The target was a CBS domain-containing protein from Pseudomonadota.

Target sequence: MLVSEILAIKGKVLYTIAPGKSLAEAVEIMTEQDVGSVVVFSHGQMVGLLTFREVLKAVHKGGADWGRMPVEEAMLAGPIAASPNMEMDELRRLMVEHPQRYLPVMDGTTLLGVVSFHDVAKAVLEEQSFENRMLKNYIRNWPQESDEE

Starting binder sequence: MYYIEIVVHDNGYVNVFVFDENGDPVSLEVLTLEEYEEVLKKYPSDEELLEYFSEVFKENGITKPMVFKN

This is the structural model for those sequences.
């Protein structure tokens, strides 16, 4: 299974934010849209990734004023990225080797999506559920049974 | 009024960006070129295409009215 196939199963829409926006605005996106990451974009280019991890670090560091901190101060600049042609096994190894729970999927400078351990697990489960349905249909329609007509 | 900009890349992917009134990025949809070409077949006029993408983003919580960036 390729990373591009994981992206096809999950939603195609990403949420983005400018680097000068506040963490409060980023958290509003995360909570309203129920997402664990927001991509930081400047002039058509990804410049960073903001996840729950970065927000929690900023909350801890920033005290009562954490929400006014600019996204660019809290974001993960230069995150490790996956490619669309990467095999899922390689993606899993990459995610184990690095403490990054969300990875942008990039082809050169083009952002194609963001993947997480949750997305990988969900993709595996959906593929297993399909295989289970195929197996159940094969058993139910087993051609060796005598015809009851 | 939010703004949609469609960028067709050389690598077989298409980004559909949404910007707010200030030109700041709000959201993006990622399509393969094949998916985008299918959308163009179904929605060949600018008005139809705009309505299609507006509905996609509305379903994902981006409810402001949209126009193509030009």
């Amino acid at each position: 299974m390729l990373v591009s196939e994981i992206l096809a199963i999950k939603g195609k829409v990403l949420y983005t934010i400018a680097p000068g926006k506040s963490l409060a605005e980023a958290v509003e996106i995360m909570t309203e849209q129920d997402v664990g990451s927001v991509v930081v974009f400047s002039h058509g280019q990804m410049v960073g990734l903001l996840t729950f991890r970065e927000v929690l670090k900023a909350v801890h560091k920033g005290g009562a004023d954490w929400g006014r901190m600019p996204v660019e101060e809290a974001m993960l600049a230069g995150p490790i990225a996956a490619s669309p042609n990467m095999e899922m096994d390689e993606l899993r190894r990459l995610m184990v080797e690095h403490p990054q729970r969300y990875l942008p999927v990039m082809d050169g400078t083009t952002l194609l999506g963001v993947v997480s351990f949750h997305d990988v697990a969900k993709a595996v489960l959906e593929e297993q559920s399909f295989e289970n349905r195929m197996l159940k249909n094969y058993i139910r329609n087993w051609p060796q049974e005598s015809d009851e007509e | 009024m939010y703004y949609i900009e469609i960028v067709v890349h050389d690598n077989g992917y298409v980004n559909v960006f949404v910007f707010d009134e200030n030109g700041d990025p709000v959201s993006l949809e990622v399509l393969t070129l094949e998916e985008y070409e299918e959308v163009l077949k179904k929605y060949p006029s600018d008005e139809e295409l705009l309505e299609y993408f507006s509905e996609v983003f509305k379903e994902n919580g981006i409810t402001k009215p949209m126009v193509f960036k030009n």

Every structure and binding outcome described here was predicted by computation, and none was measured.

## Candidate 1: Y13D

Tyr13, on the binder's second strand, rested against target Leu112. The Y13D variant was predicted to bind far less strongly than the starting design and was dropped. It could not be placed reliably on the target, so its contacts were unknown. Trading an aromatic ring for a short, charged side chain likely removed nonpolar cover from the leucine.

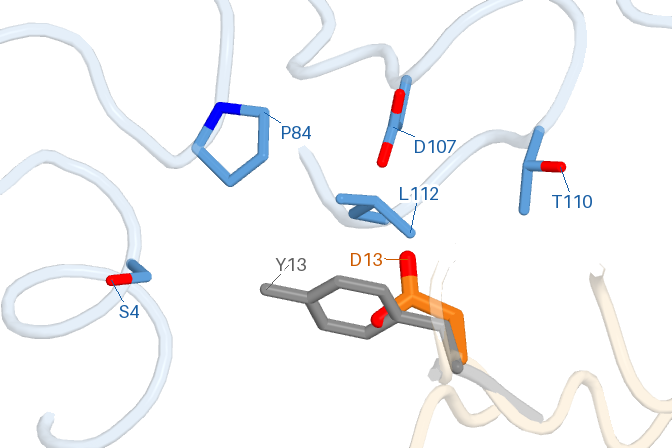
Y13D laid onto the earlier pose, with the old side chain gray, the new one orange, and target Ser4, Pro84, Asp107, Thr110 and Leu112 blue. The close-ups each come from a single predicted structure, whose polar contacts are dashed; the description keeps to bonds found in a majority of the models.

## Candidate 2: H9L

His9, on the binder's first strand, lay against target Thr110. With H9L, the binder ended up binding much worse in the prediction, and histidine stayed. No dependable bound arrangement emerged. A flat, polar ring may suit the threonine better than a branched hydrocarbon does.

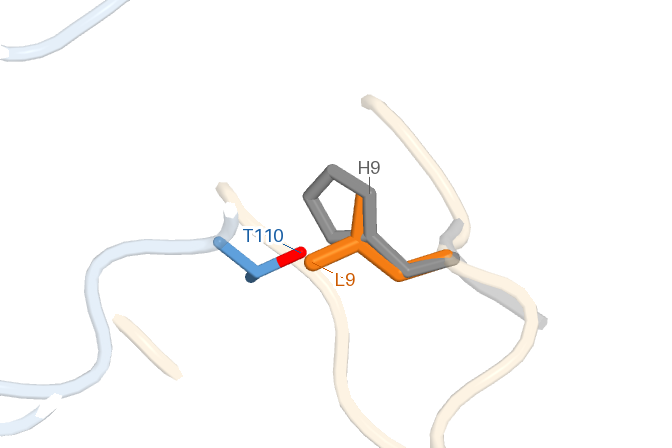
H9L laid onto the earlier pose, beside target Thr110.

## Candidate 3: S27A

Ser27, on the binder's third strand, hydrogen-bonded to the backbone of target Leu14 and, through its own backbone, to target Thr16. The S27A change increased the binder's predicted affinity, making this the best design so far. Alanine kept the Thr16 bond and gave up the one to Leu14. Perhaps the hydroxyl's bond had not repaid the cost of taking it out of water.

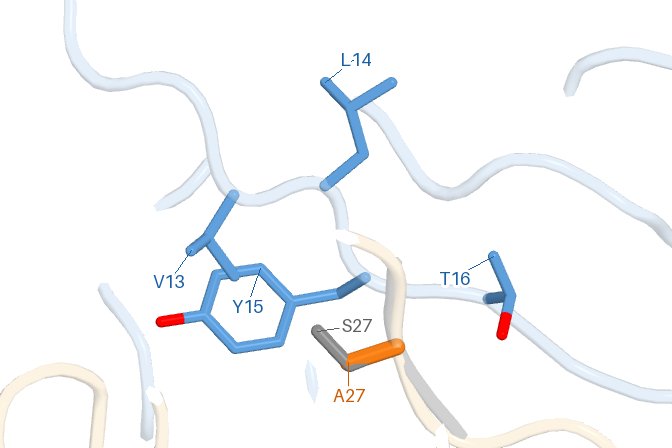
S27A with target Val13, Leu14, Tyr15 and Thr16.

## Candidate 4: L28E

In the Ala27 design, third-strand Leu28 paired its backbone with target Leu14 and touched both that residue and target Phe41. The L28E variant was predicted to bind less strongly and was set aside.

Glutamate preserved those contacts, but others shifted. Binder Tyr13 reached target Asp107, and the binder's Gly61 backbone bonded to target Gln33, while binder His9, Asn11 and Asn15 lost contacts with target Thr110, Asp107 and Leu111, respectively. A charge in this hydrophobic patch may have unsettled the surrounding fit.

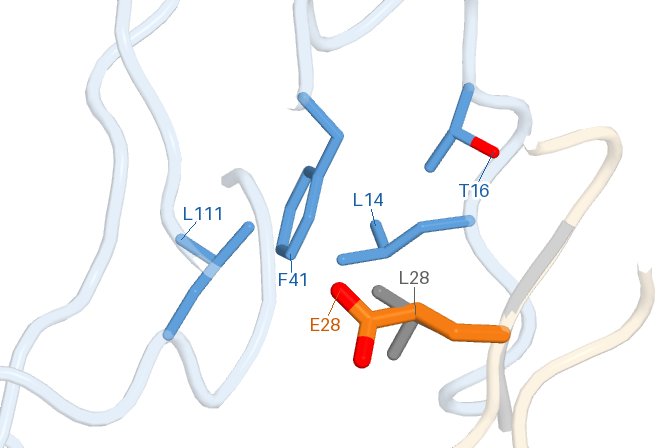
L28E with target Leu14, Thr16, Phe41 and Leu111.

## Candidate 5: I62R

Ile62, in a binder loop, only grazed target Tyr15. As for I62R, the binder ended up with worse predicted binding, so isoleucine remained. Arginine found no lasting partner. Binder Asn60 lost its hold on target Val13 and Tyr15, and binder Asp24 left target Ala18. Isoleucine may therefore have helped to position the region around Asn60.

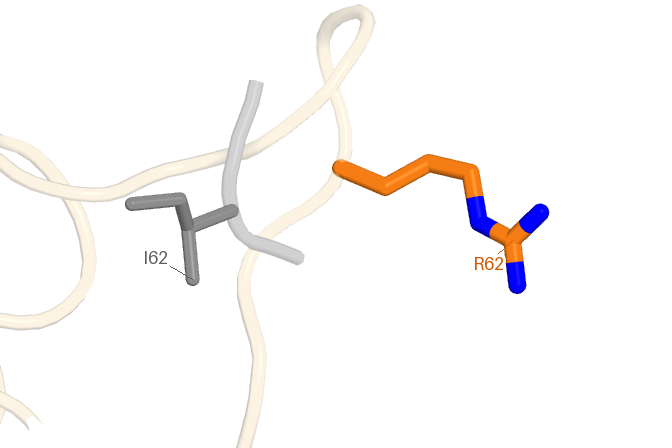
I62R, with the old binder laid onto the new pose and no target residue near enough to draw.

## Candidate 6: V56L

Val56, in the binder's second helix, brushed target Val13. The V56L change decreased the computed affinity and was not kept. Leucine made similarly faint contact, while binder Glu29 lost touch with that valine. The longer side chain may have disturbed its neighbours without adding useful contact.

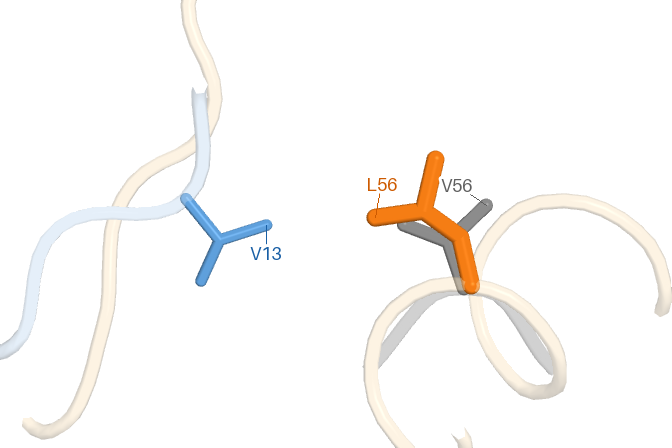
V56L beside target Val13.

## Candidate 7: V26M

Val26, on the binder's third strand, held target Thr16 through backbone hydrogen bonds. The V26M variant was predicted to bind about as strongly as the best design so far, which stayed unchanged. The bonds persisted, and the backbone of binder Pro25 also bonded to Thr16. Because this position worked through its main chain, a flexible replacement was plausibly easy to accommodate.

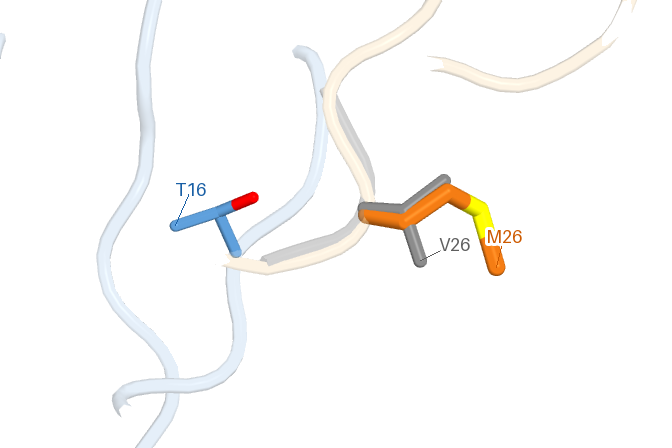
V26M beside target Thr16.

## Candidate 8: G61L

Gly61, in a binder loop, was only just in reach of target Gln33. With G61L, the modelled binder ended up binding worse, and glycine was retained. Leucine settled against Gln33, so lost contact did not explain the result. The loop may need backbone angles that glycine adopts more easily.

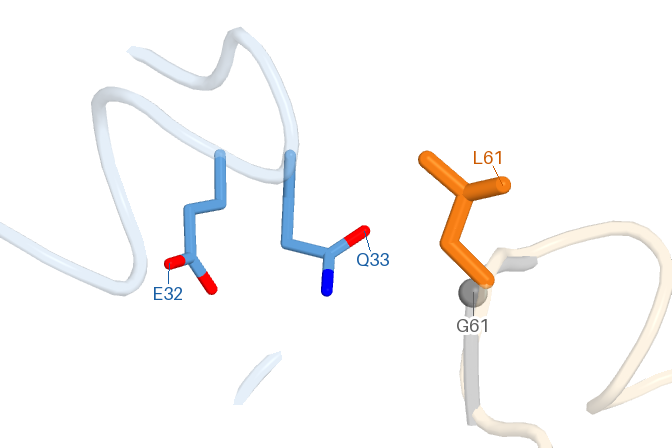
G61L with target Glu32 and Gln33.

## Candidate 9: V26Y

This mutation put an aromatic ring in place of binder Val26, the backbone partner of target Thr16. The V26Y change lowered the predicted affinity and was discarded.

Tyrosine kept the backbone bonds and reached target Tyr15 and Ile29, and binder Pro25 again bonded to Thr16. These gains did not account for the decline. Since methionine was tolerated, the rigid ring may have been harder to fit.

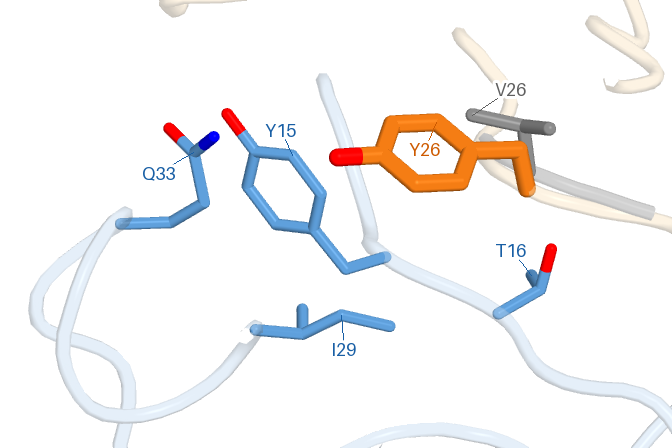
V26Y with target Tyr15, Thr16, Ile29 and Gln33.

## Candidate 10: N60W

Asn60, in the binder's second helix, sat against target Val13 and hydrogen-bonded through its backbone to target Tyr15. The N60W variant was computed to bind far less strongly and was rejected. Tryptophan retained both interactions and also leaned on target Gly11 and Tyr15. The contacts left the large loss unexplained, though the bulky indole may have crowded the site.

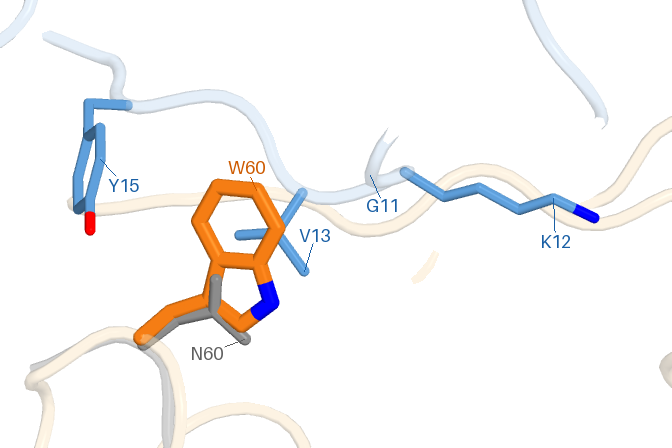
N60W with target Gly11, Lys12, Val13 and Tyr15.

## Candidate 11: N15H

Asn15, on the binder's second strand, hydrogen-bonded to the backbone of target Leu111. As for N15H, the binder ended up binding better in the prediction, and the mutation joined S27A in the best design so far.

Histidine kept the bond and also lay against target Thr110 and Leu111, although binder Leu28 lost its packing against target Leu14. The imidazole ring likely helped by offering a flat contact surface while still satisfying the target's backbone.

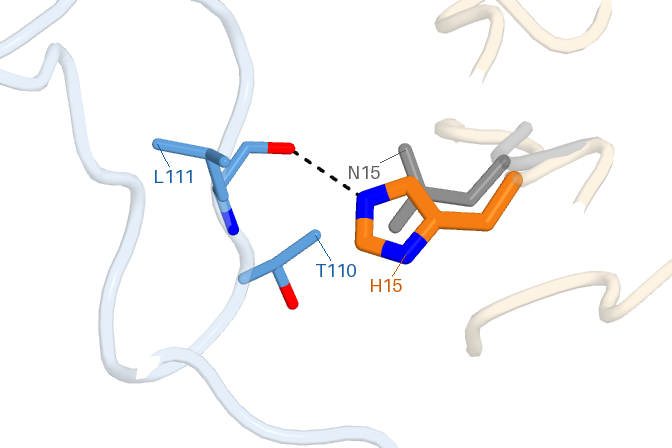
N15H with target Thr110 and Leu111.

## Candidate 12: V30Q

In the design carrying His15 and Ala27, third-strand Val30 paired its backbone with target Lys12 and touched target Leu112. The V30Q change sharply decreased the predicted affinity, so valine stayed.

Glutamine kept both contacts. Binder Tyr13 gained contact with target Asp107, and binder Leu28 with target Leu14 and Thr16, but binder His15 came away from target Thr110. A longer, polar side chain presumably suited the nonpolar Leu112 poorly and shifted the sheet.

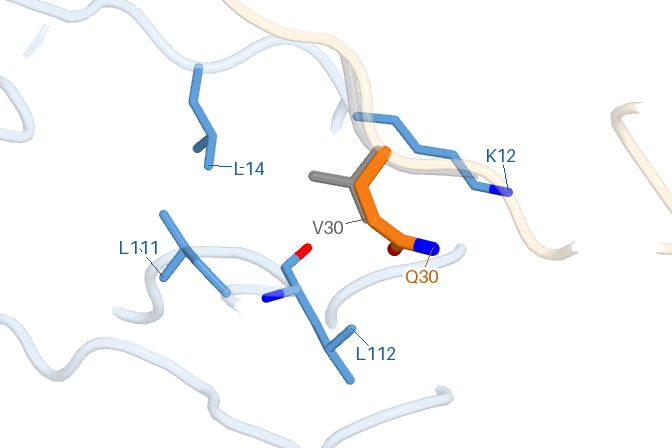
V30Q with target Lys12, Leu14, Leu111 and Leu112.

## Candidate 13: N22D

Asn22, in a binder loop, had no persistent partner on the target. The N22D variant was predicted to bind about as strongly and was not adopted. Aspartate found no partner either, suggesting that the added charge lay too far out to matter.

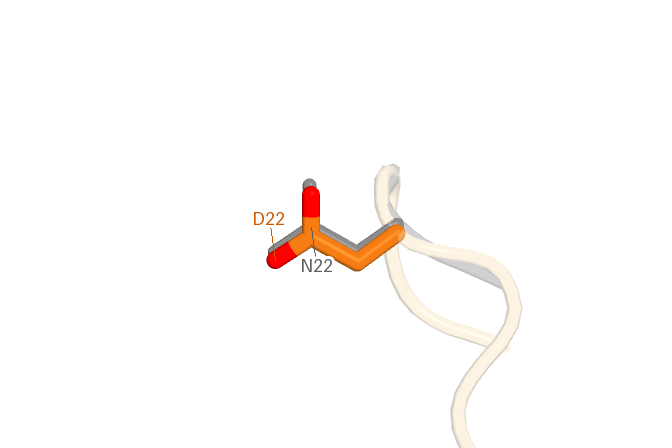
N22D, with no target residue close enough to draw.

## Candidate 14: E55Q

Glu55, in the binder's second helix, did not steadily engage the target. With E55Q, the binder was predicted to end up binding about as well as before, and glutamate remained. Glutamine also stayed clear of the target, so this charge seemed to contribute little.

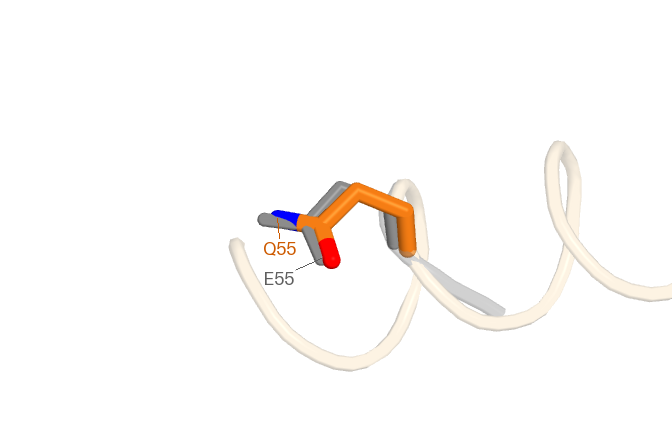
E55Q, with no target residue within drawing range.

## Candidate 15: P25W

Pro25, in the loop before the binder's third strand, nestled against target Ile17, Ala18 and Phe41. The P25W change decreased the modelled affinity and was not carried forward. Tryptophan still met Phe41 but exchanged Ile17 and Ala18 for target His43 and Gly44. The new contacts apparently failed to replace proline's compact nonpolar fit.

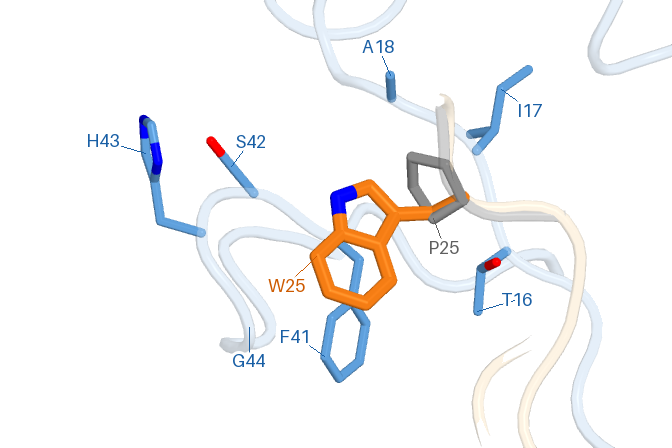
P25W with target residues including Ile17, Ala18, Phe41, His43 and Gly44.

## Candidate 16: P25Y

Binder Pro25, still against target Ile17, Ala18 and Phe41, was changed to tyrosine. The P25Y variant was computed to bind about as strongly as the best design so far and did not replace it.

Tyrosine touched target Thr16, Phe41 and Ser42 and hydrogen-bonded to the backbone of target His43 and Gly44. Binder Asn11 also bonded to the backbone of target Asp107. These bonds, absent with tryptophan, may have offset the loss of Ile17 and Ala18.

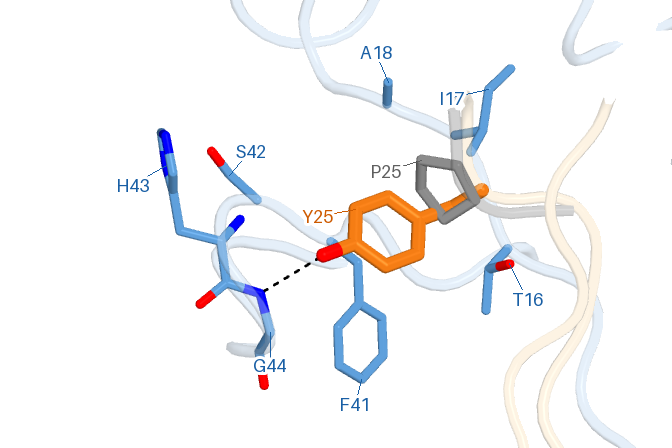
P25Y with target residues including Thr16, Phe41, Ser42, His43 and Gly44.

## The final design and what the predictions favored

The best design overall carried S27A and N15H. It was predicted to bind far better than the starting design, with a confidently modelled interface.

Final binder sequence: MYYIEIVVHDNGYVHVFVFDENGDPVALEVLTLEEYEEVLKKYPSDEELLEYFSEVFKENGITKPMVFKN

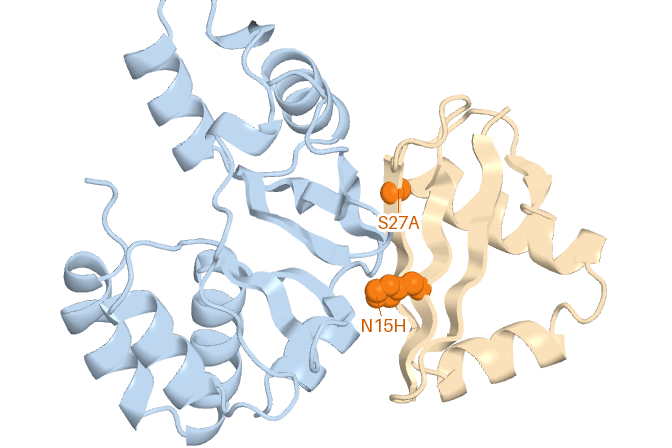
The final complex, with the target pale blue, the binder pale orange, and the side chains changed by N15H and S27A as orange spheres.

The predictions favored a binder strand that paired backbone to backbone with the target, joining binder Val26, Leu28 and Val30 to target Thr16, Leu14 and Lys12. Nonpolar surfaces flanked this pairing: binder Tyr13 and Val30 covered target Leu112, and binder Phe17, Pro25 and Leu28 gathered around target Phe41. Alanine was preferred to serine at binder position 27. Histidines suited positions 9 and 15, beside target Thr110, with His15 also bonding to the backbone of target Leu111.

Binder Phe57 and Asn60 met target Val13, and in that region the predictions favored keeping Val56, Asn60, Gly61 and Ile62 over the larger replacements tried. Salt bridges linked binder Asp20 and Asp24 to target Lys21, and binder Glu35 to target Lys12, though no candidate tested them.

The predictions disfavored charged or polar replacements at binder positions 13, 28 and 30, leucine at 9, tyrosine at 26, and tryptophan at 25 or 60. Methionine at 26, tyrosine at 25 and conservative mutations away from the interface were tolerated without gain. Extra contacts alone were a poor guide, since several larger side chains touched more of the target yet were predicted to bind worse.